An arginine juts from a helix of the target, a CerR family C-terminal domain-containing protein from Cohaesibacter, one turn away from an aspartate. The binder is a 121-residue nanobody, numbered sequentially rather than by an antibody scheme. All structures and binding changes here are computed, not measured.

Target sequence: MAQSRADTTKENLIRAAFFLFAERGFEATSTREIAQRAKTNIASINYHFGGKAGLRLACAETIVARLDRLRGHPEAISLPPSLDAPQTRFEASMLRQAIIVLSIEEADTIMRFMIREAHAKGAVFEHIYAHFFNPTFLLFYQLFLEATGREDDDADREELKVAIFSLISILAYFRIGEPVILKHQNWPAYGPEQTGIILRVMQGNIRSIIDNYRRKT

Starting nanobody: EVKLVESGGGLVQPGGSLRLSCAASGRNFFPIFMGWYRQTPGKQRDLVAGIGSNGRADYGDSVKGRFTISRDNTKNTVYLQMNSLKPEDTAVYYCAALIFSYDSFVFTVYWGQGTQVTVSS

In silico complex, binder last:
């Protein structure tokens, strides 16, 4: 492998800071703790990132890039013509996101980090919003308009957006609330069997919301 | 890889019934849709019936009321009960599934090999 020692050091620092920022928050995490967890000297944080604040932004950039690669594009879903309907595209796209969120090992930590940054309302939040939250919402909103036959200037526009957030919120809680769900269900983890149950329920919810908002003709 | 195995075709008289089945097998997959398509020589495959993992079914206009699709999620198997069969139902019937692979994070459409249904006196 042609990875340099500097690249490995940067990756170790980002990974360590990401975990600690998600667990304790930015303010409560010291550069000494980050360096100790990354097994690097403390001077490396200044050298590679210009300090704890630069490292925080690098965490956000790394997470957004990873999520963007995993999300892919709607055109990556190849449907035969007889299945390629707007409702099917919306449903498949939402279920793809659900599967990715439920399947990625670090998704819980990622969500905790993003929630903390959303509450901090600083430059890191603005970066995550611009490159992940907003584009993701707009993708699903456009697909939802197509699935329901509604338009962006519909009188119920605000309600249509909230309907999308209701689906996103349920999905987010399966990771944010994972310990609660695992305990209630007596599940050891979100394995393929548990994930299958969640996705069956979500498919039903998605279809019900489409039915509720389908434009009458 | 996921494989679809069809069964249940054959020859039947007009007004008769047949039941088709299709089982999906493989590793780390989630079937979003499973369904049946049919094809007569020289024509495209037409949707007969489809069903989501939540049990909601859709039917082609020519079979509505006569055919019933159902799904057993524990066996990843879909069934097509065909009643009041007519000569125009004669076709090769293909199982199809839109399947997500947990290993690759990709949606793929799989087709069965097809089973012949012939309705004639």
């Amino acid at each position: 492998m042609a990875q340099s020692r500097a690249d490995t050091t940067k990756e170790n620092l980002i990974r360590a800071a990401f975990f600690l920022f998600a667990e304790r928050g930015f303010e409560a995490t010291s550069t000494r703790e980050i360096a100790q967890r990354a097994k690097t000297n403390i001077a490396s944080i200044n050298y590679h990132f210009g300090g704890k604040a630069g490292l925080r932004l690098a965490c956000a950039e790394t997470i957004v890039a990873r999520l963007d690669r995993l999300r892919g594009h709607p055109e990556a879903i190849s449907l035969p013509p007889s299945l390629d309907a707007p409702q099917t595209r919306f449903e498949a796209s939402m279920l793809r996101q659900a599967i990715i969120v439920l399947s990625i090992e670090e998704a819980d930590t990622i969500m905790r980090f993003m929630i903390r940054e959303a509450h901090a309302k600083g430059a890191v939040f603005e970066h995550i919003y611009a490159h992940f939250f907003n584009p993701t919402f707009l993708l699903f909103y456009q697909l939802f308009l197509e699935a329901t036959g509604r338009e962006d200037d519909d009188a119920d526009r605000e309600e249509l957006k909230v309907a999308i957030f209701s689906l996103i919120s349920i999905l987010a809680y399966f990771r944010i609330g994972e310990p609660v769900i695992l305990k209630h269900q007596n599940w050891p983890a979100y394995g393929p069997e548990q994930t299958g149950i969640i996705l069956r329920v979500m498919q039903g919810n998605i279809r019900s919301i489409i039915d509720n908002y389908r434009r009458k003709t | 890889e996921v494989k679809l195995v069809e069964s249940g075709g054959g020859l039947v008289q007009p007004g008769g019934s047949l039941r088709l089945s299709c089982a999906a097998s493989g590793r780390n997959f989630f079937p979003i849709f499973m369904g049946w398509y049919r094809q007569t020589p020289g024509k495209q495959r037409d949707l007969v019936a489809g069903i989501g993992s939540n049990g909601r079914a859709d039917y082609g206009d020519s079979v509505k009321g006569r055919f019933t699709i159902s799904r057993d999620n524990t066996k990843n198997t879909v069934y097509l009960q065909m009643n009041s069969l007519k000569p125009e139902d004669t076709a090769v019937y293909y199982c199809a599934a839109l399947i997500f692979s947990y290993d690759s994070f990709v949606f793929t459409v799989y087709w069965g090999q097809g089973t012949q249904v012939t309705v004639s006196s």

## G52A/L98G/Y102D/F105W

What does G52A/L98G/Y102D/F105W do to the starting nanobody? These substitutions, one in CDR2 and three in CDR3, are predicted to weaken binding. Neither design can be placed reliably on the target, so contacts offer no explanation.

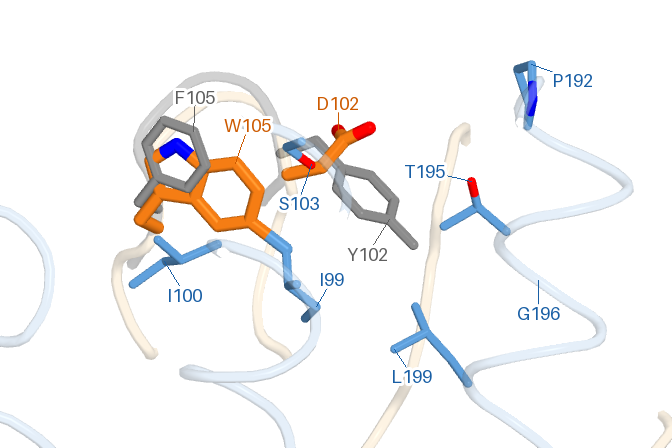
F105W and Y102D near target I99, I100 and P192, with old side chains gray, new ones orange and target residues blue. The close-ups each come from a single predicted structure, whose polar contacts are dashed; the text counts only contacts that most of the models share.

## F107Y

Does adding a hydroxyl in CDR3 with F107Y matter? Predicted binding stays about the same. The nanobody's placement remains uncertain, and the start is retained.

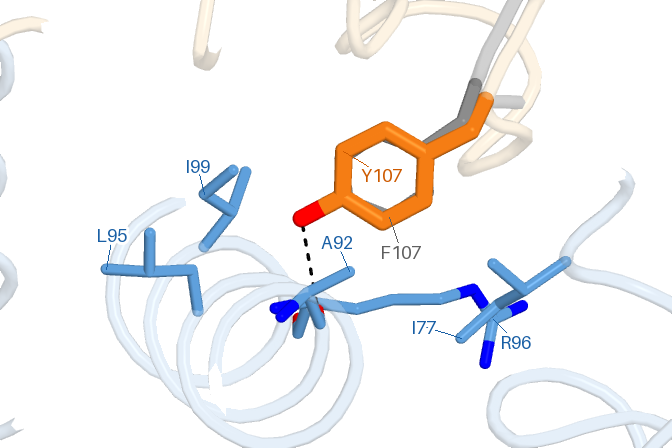
F107Y beside target I77, A92 and R96.

## N54D

What happens when N54D puts a negative charge in CDR2? It is predicted to strengthen binding greatly, giving the best design so far. The nanobody now has a well-defined position, with D54 against target G204 and salt-bridged to the helical arginine, target R207. Aspartate is about the size of asparagine, so charge pairing is the likely cause.

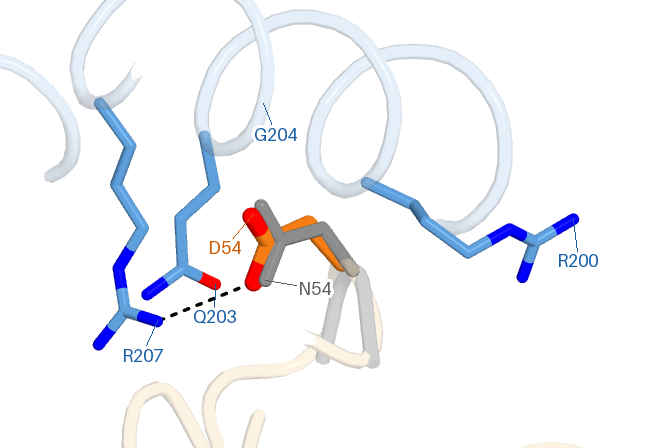
N54D beside target G204 and R207.

## F33V/F100L/Y102L/F105A

How does the design take losing four aromatic rings through F33V/F100L/Y102L/F105A? Little change in binding is predicted, and the set is not kept. In CDR1, V33 loses target L83. In CDR3, L100 adds target L95, L102 adds target P192, and A105 keeps the backbone hydrogen bond to target R96. Gains and losses may cancel.

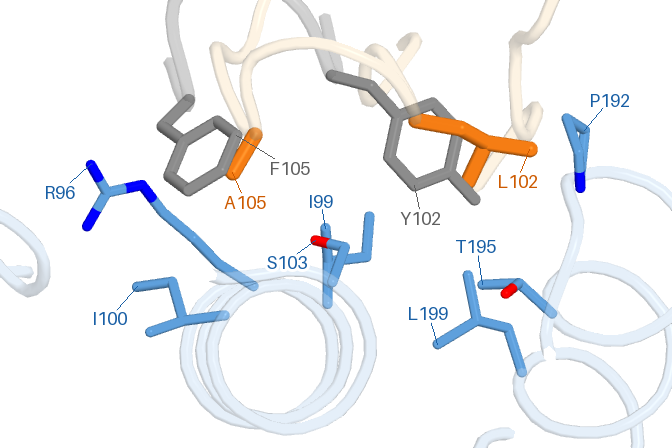
Y102L and F105A near target R96, I99 and P192.

## R56G/L98K/Y102F/F107M

What follows from R56G/L98K/Y102F/F107M? This variant is predicted to weaken binding sharply, and its placement becomes unreliable. Binder R56 had engaged target R207, S208 and D211, while binder L98 lay against target L79. Removing that polar network or putting a charge beside a leucine could each hurt, but no substitution is isolated.

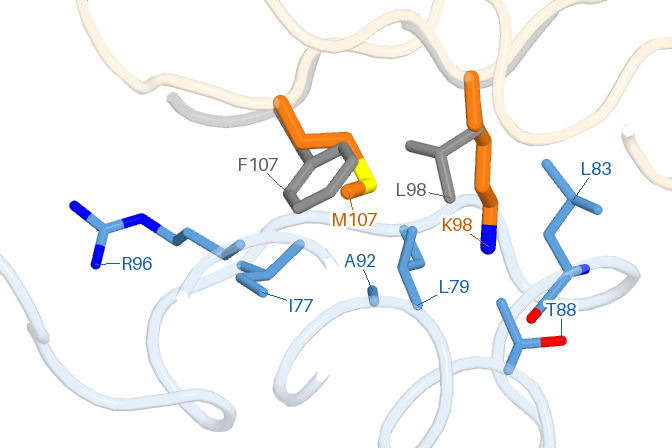
F107M and L98K, overlaid on the earlier design's pose, near target I77, L79 and A92.

## R56E

What about reversing a CDR2 charge with R56E? The reversal is predicted to weaken binding. E56 forms a salt bridge with target R207, but gives up the arginine's bridge to target D211 and hydrogen bond to target S208. One new charge pair apparently cannot replace that network.

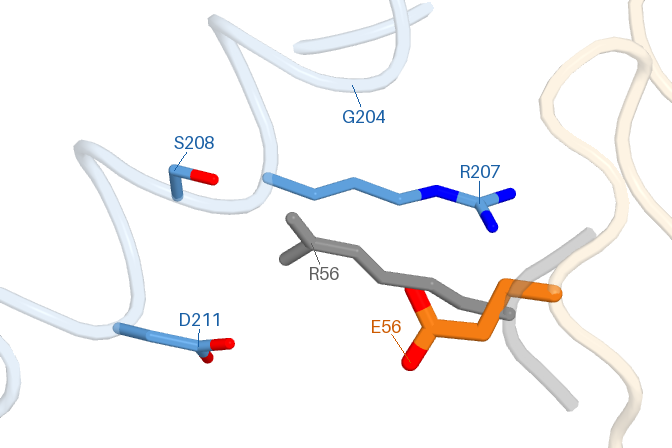
R56E beside target R207, S208 and D211.

## G52S

How does a small CDR2 side chain, added by G52S, fare? It is predicted to weaken binding. Glycine only grazes target Q203 and R207, whereas serine rests on that arginine, and the salt bridge from binder D54 disappears. The added atoms may disturb the fit around target R207.

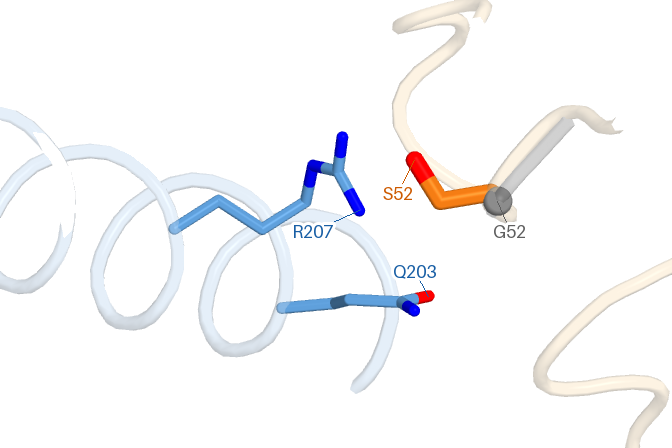
G52S beside target Q203 and R207.

## F107V

What comes of shrinking a CDR3 side chain with F107V? The substitution is predicted to strengthen binding and joins N54D in the best design so far. Valine loses target A92 but still touches target I77 and R96, and its backbone now hydrogen-bonds to the backbone of target A76 and S78. A compact, beta-branched residue plausibly helps the two chains lie side by side.

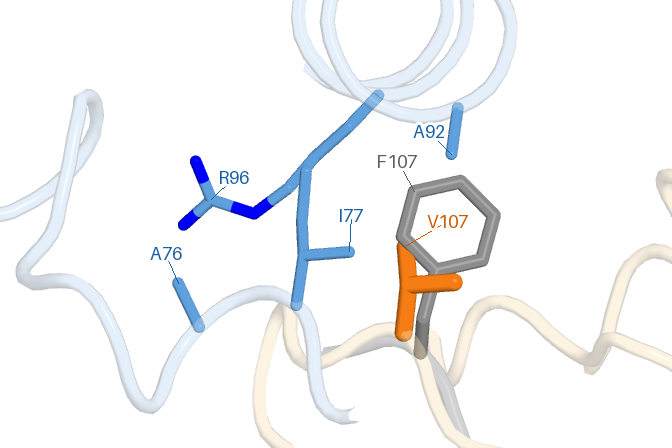
F107V beside target A76, I77 and R96.

## G52T

How does G52T behave in this background? Threonine is predicted to weaken binding. It presses on target Q203 and R207, while binder R56 loses its backbone hydrogen bond to that arginine and binder F33 leaves target L83. As with serine, extra contact here seems to come at other residues' expense.

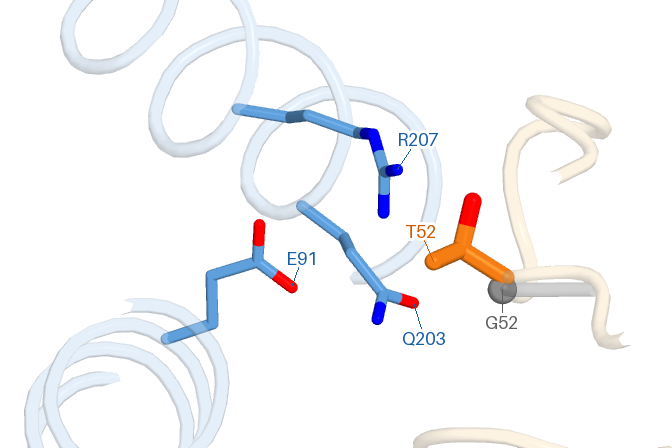
G52T near target E91, Q203 and R207.

## F30V/Y102S/V107I/V109G

What is the effect of F30V/Y102S/V107I/V109G, spanning CDR1 and CDR3? Together they are predicted to weaken binding substantially. Binder F30 had covered target I99 and L199, and binder Y102 target I99 and S103; neither replacement holds a lasting contact. G109 trades packing on target P80 and L83 for a backbone hydrogen bond to target S78, while I107 preserves valine's backbone pairing. Lost hydrophobic contact is a likely cause, though the blame cannot be apportioned.

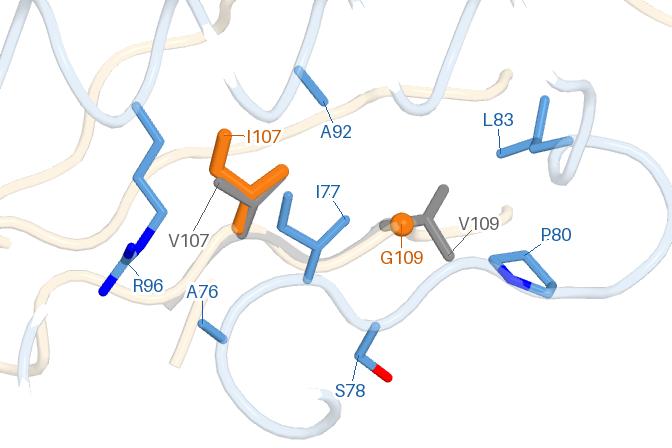
V107I and V109G along target I77, S78, P80 and L83.

## S53E/R56Q/V106N/T108K

Where does S53E/R56Q/V106N/T108K lead? A large weakening of binding is predicted. Q56 loses the bonds to target R207, S208 and D211, and E53 reaches target R200 but drops serine's side-chain hydrogen bond to target Q203. Contacts at binder positions 106 and 108 are unchanged. The result agrees with R56E, although the other substitutions may contribute.

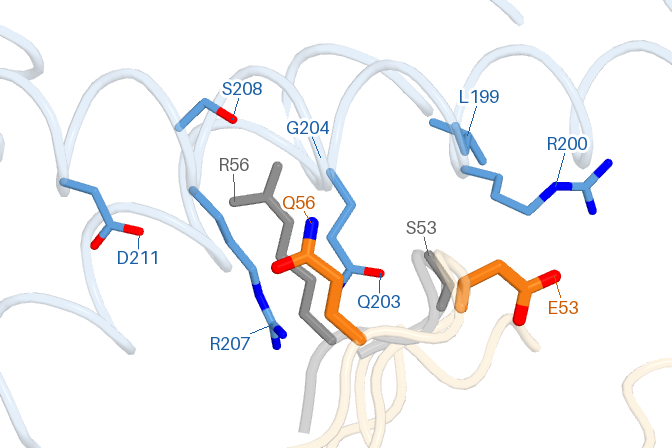
R56Q and S53E near target Q203, R207 and D211.

## S53L

Does a hydrophobic residue in CDR2, from S53L, make a difference? Predicted binding is essentially level, and serine stays. Leucine keeps the backbone hydrogen bond to target Q203 and exchanges the side-chain one for packing on target L199 and R200, perhaps an even trade.

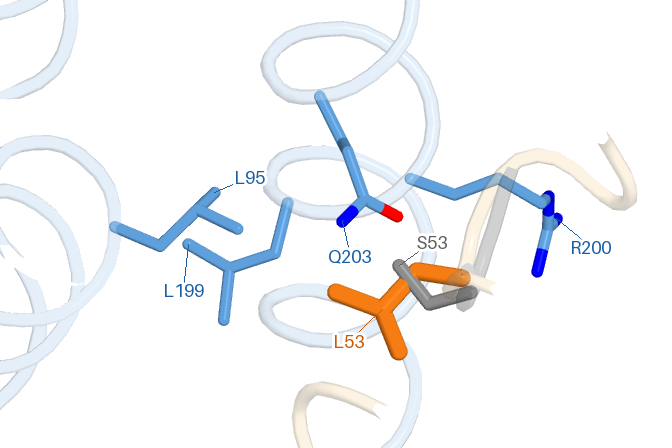
S53L beside target L199, R200 and Q203.

## F33I/F100L/Y102F/T108S

What does F33I/F100L/Y102F/T108S bring? The set is predicted to strengthen binding, and all four enter the best design so far. L100 reaches target L95 in place of I100, and F102 leaves target S103 to lie across I99, P192, T195 and L199. Binder I33 and S108 make only glancing contact, while binder I32 regains target E91 and A92. Better hydrophobic fit is plausible, but no single substitution can take the credit.

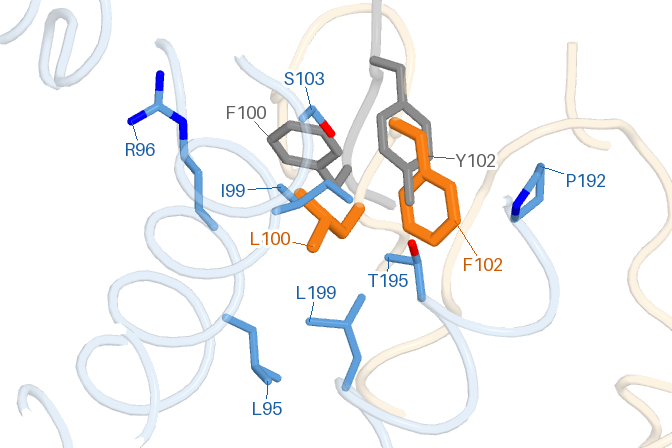
Y102F and F100L near target L95, I99, P192 and L199.

## L100Y

What if L100Y returns a ring to this CDR3 position? The change is predicted to weaken binding. Tyrosine keeps target R96 and I99 but misses L95, as phenylalanine did, and binder I32 slips off target E91 and A92. Leucine's branched shape probably fits this helix better.

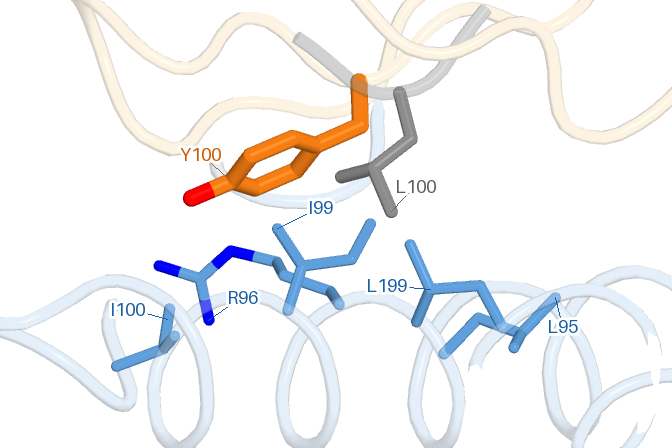
L100Y beside target L95, R96 and I99.

## F102Y

And restoring a hydroxyl with F102Y? No appreciable change in binding is predicted, so phenylalanine remains. Both rings touch target I99, P192, T195 and L199, suggesting that Y102F contributes little to the earlier four-substitution gain.

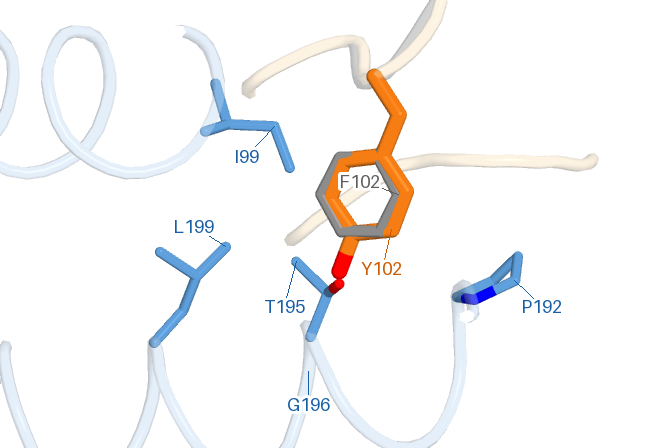
F102Y beside target I99, P192, T195 and L199.

## G52H/S53Y/L98M/F102L

How does G52H/S53Y/L98M/F102L compare? It is predicted to weaken binding severely. H52 gains hydrogen bonds to target E91 and Q203, and M98 adds target T88. However, Y53 loses the side-chain bond to target Q203, L102 retains only target I99, and binder D54 leaves target G204. Crowding in CDR2 and reduced packing in CDR3 may both count.

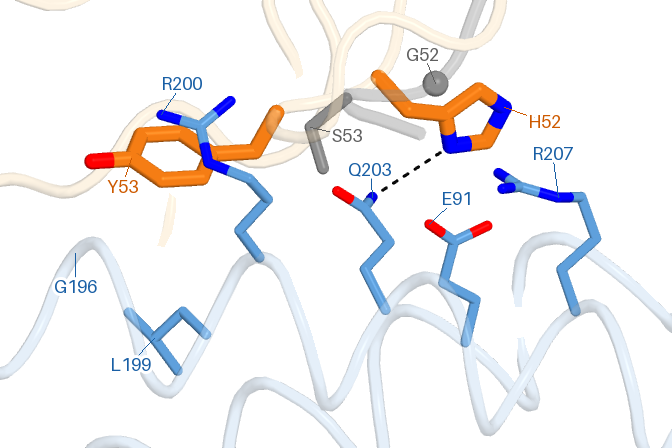
S53Y and G52H near target E91, G196, Q203 and R207.

## The design and its interface

Which design ranks highest overall? It carries F33I/N54D/F100L/Y102F/F107V/T108S, has a confidently modelled interface, and is predicted to bind far more strongly than the start.

Its sequence: EVKLVESGGGLVQPGGSLRLSCAASGRNFFPIIMGWYRQTPGKQRDLVAGIGSDGRADYGDSVKGRFTISRDNTKNTVYLQMNSLKPEDTAVYYCAALILSFDSFVVSVYWGQGTQVTVSS

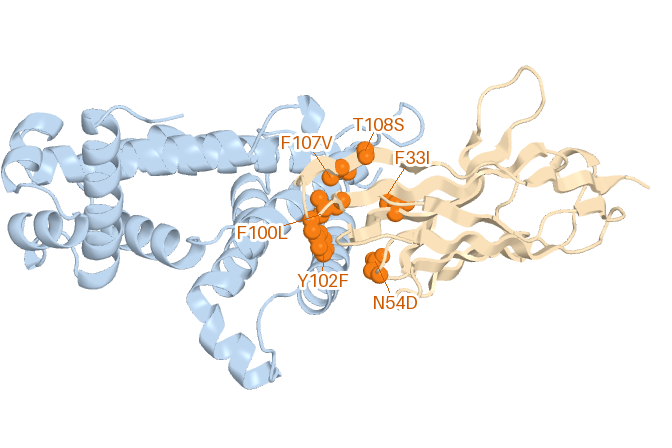
The whole final complex, with the target pale blue, the binder pale orange and side chains that differ from the start as orange spheres.

What does this target want from a binder? Around target R207, the predictions favor a charged CDR2: aspartate at 54 to pair with that arginine, arginine at 56 to reach target S208 and D211, and glycine at 52. Binder position 53 bonds to target Q203 through its backbone and accepts serine or leucine.

Over target L95, I99 and L199, they favor hydrophobic side chains, with leucine at binder position 100 and either phenylalanine or tyrosine at 102. Binder F30, I32 and F105 add to this surface, though none is tested alone. Along the target loop from A76 to L83, valine at binder position 107 allows backbone pairing, with binder Y37, L98 and V109 packing nearby.

The predictions disfavor a side chain at binder position 52, replacing binder R56, tyrosine at 100, and shrinking 30, 102 and 109 together. A new contact is worth judging by what it displaces elsewhere in the interface.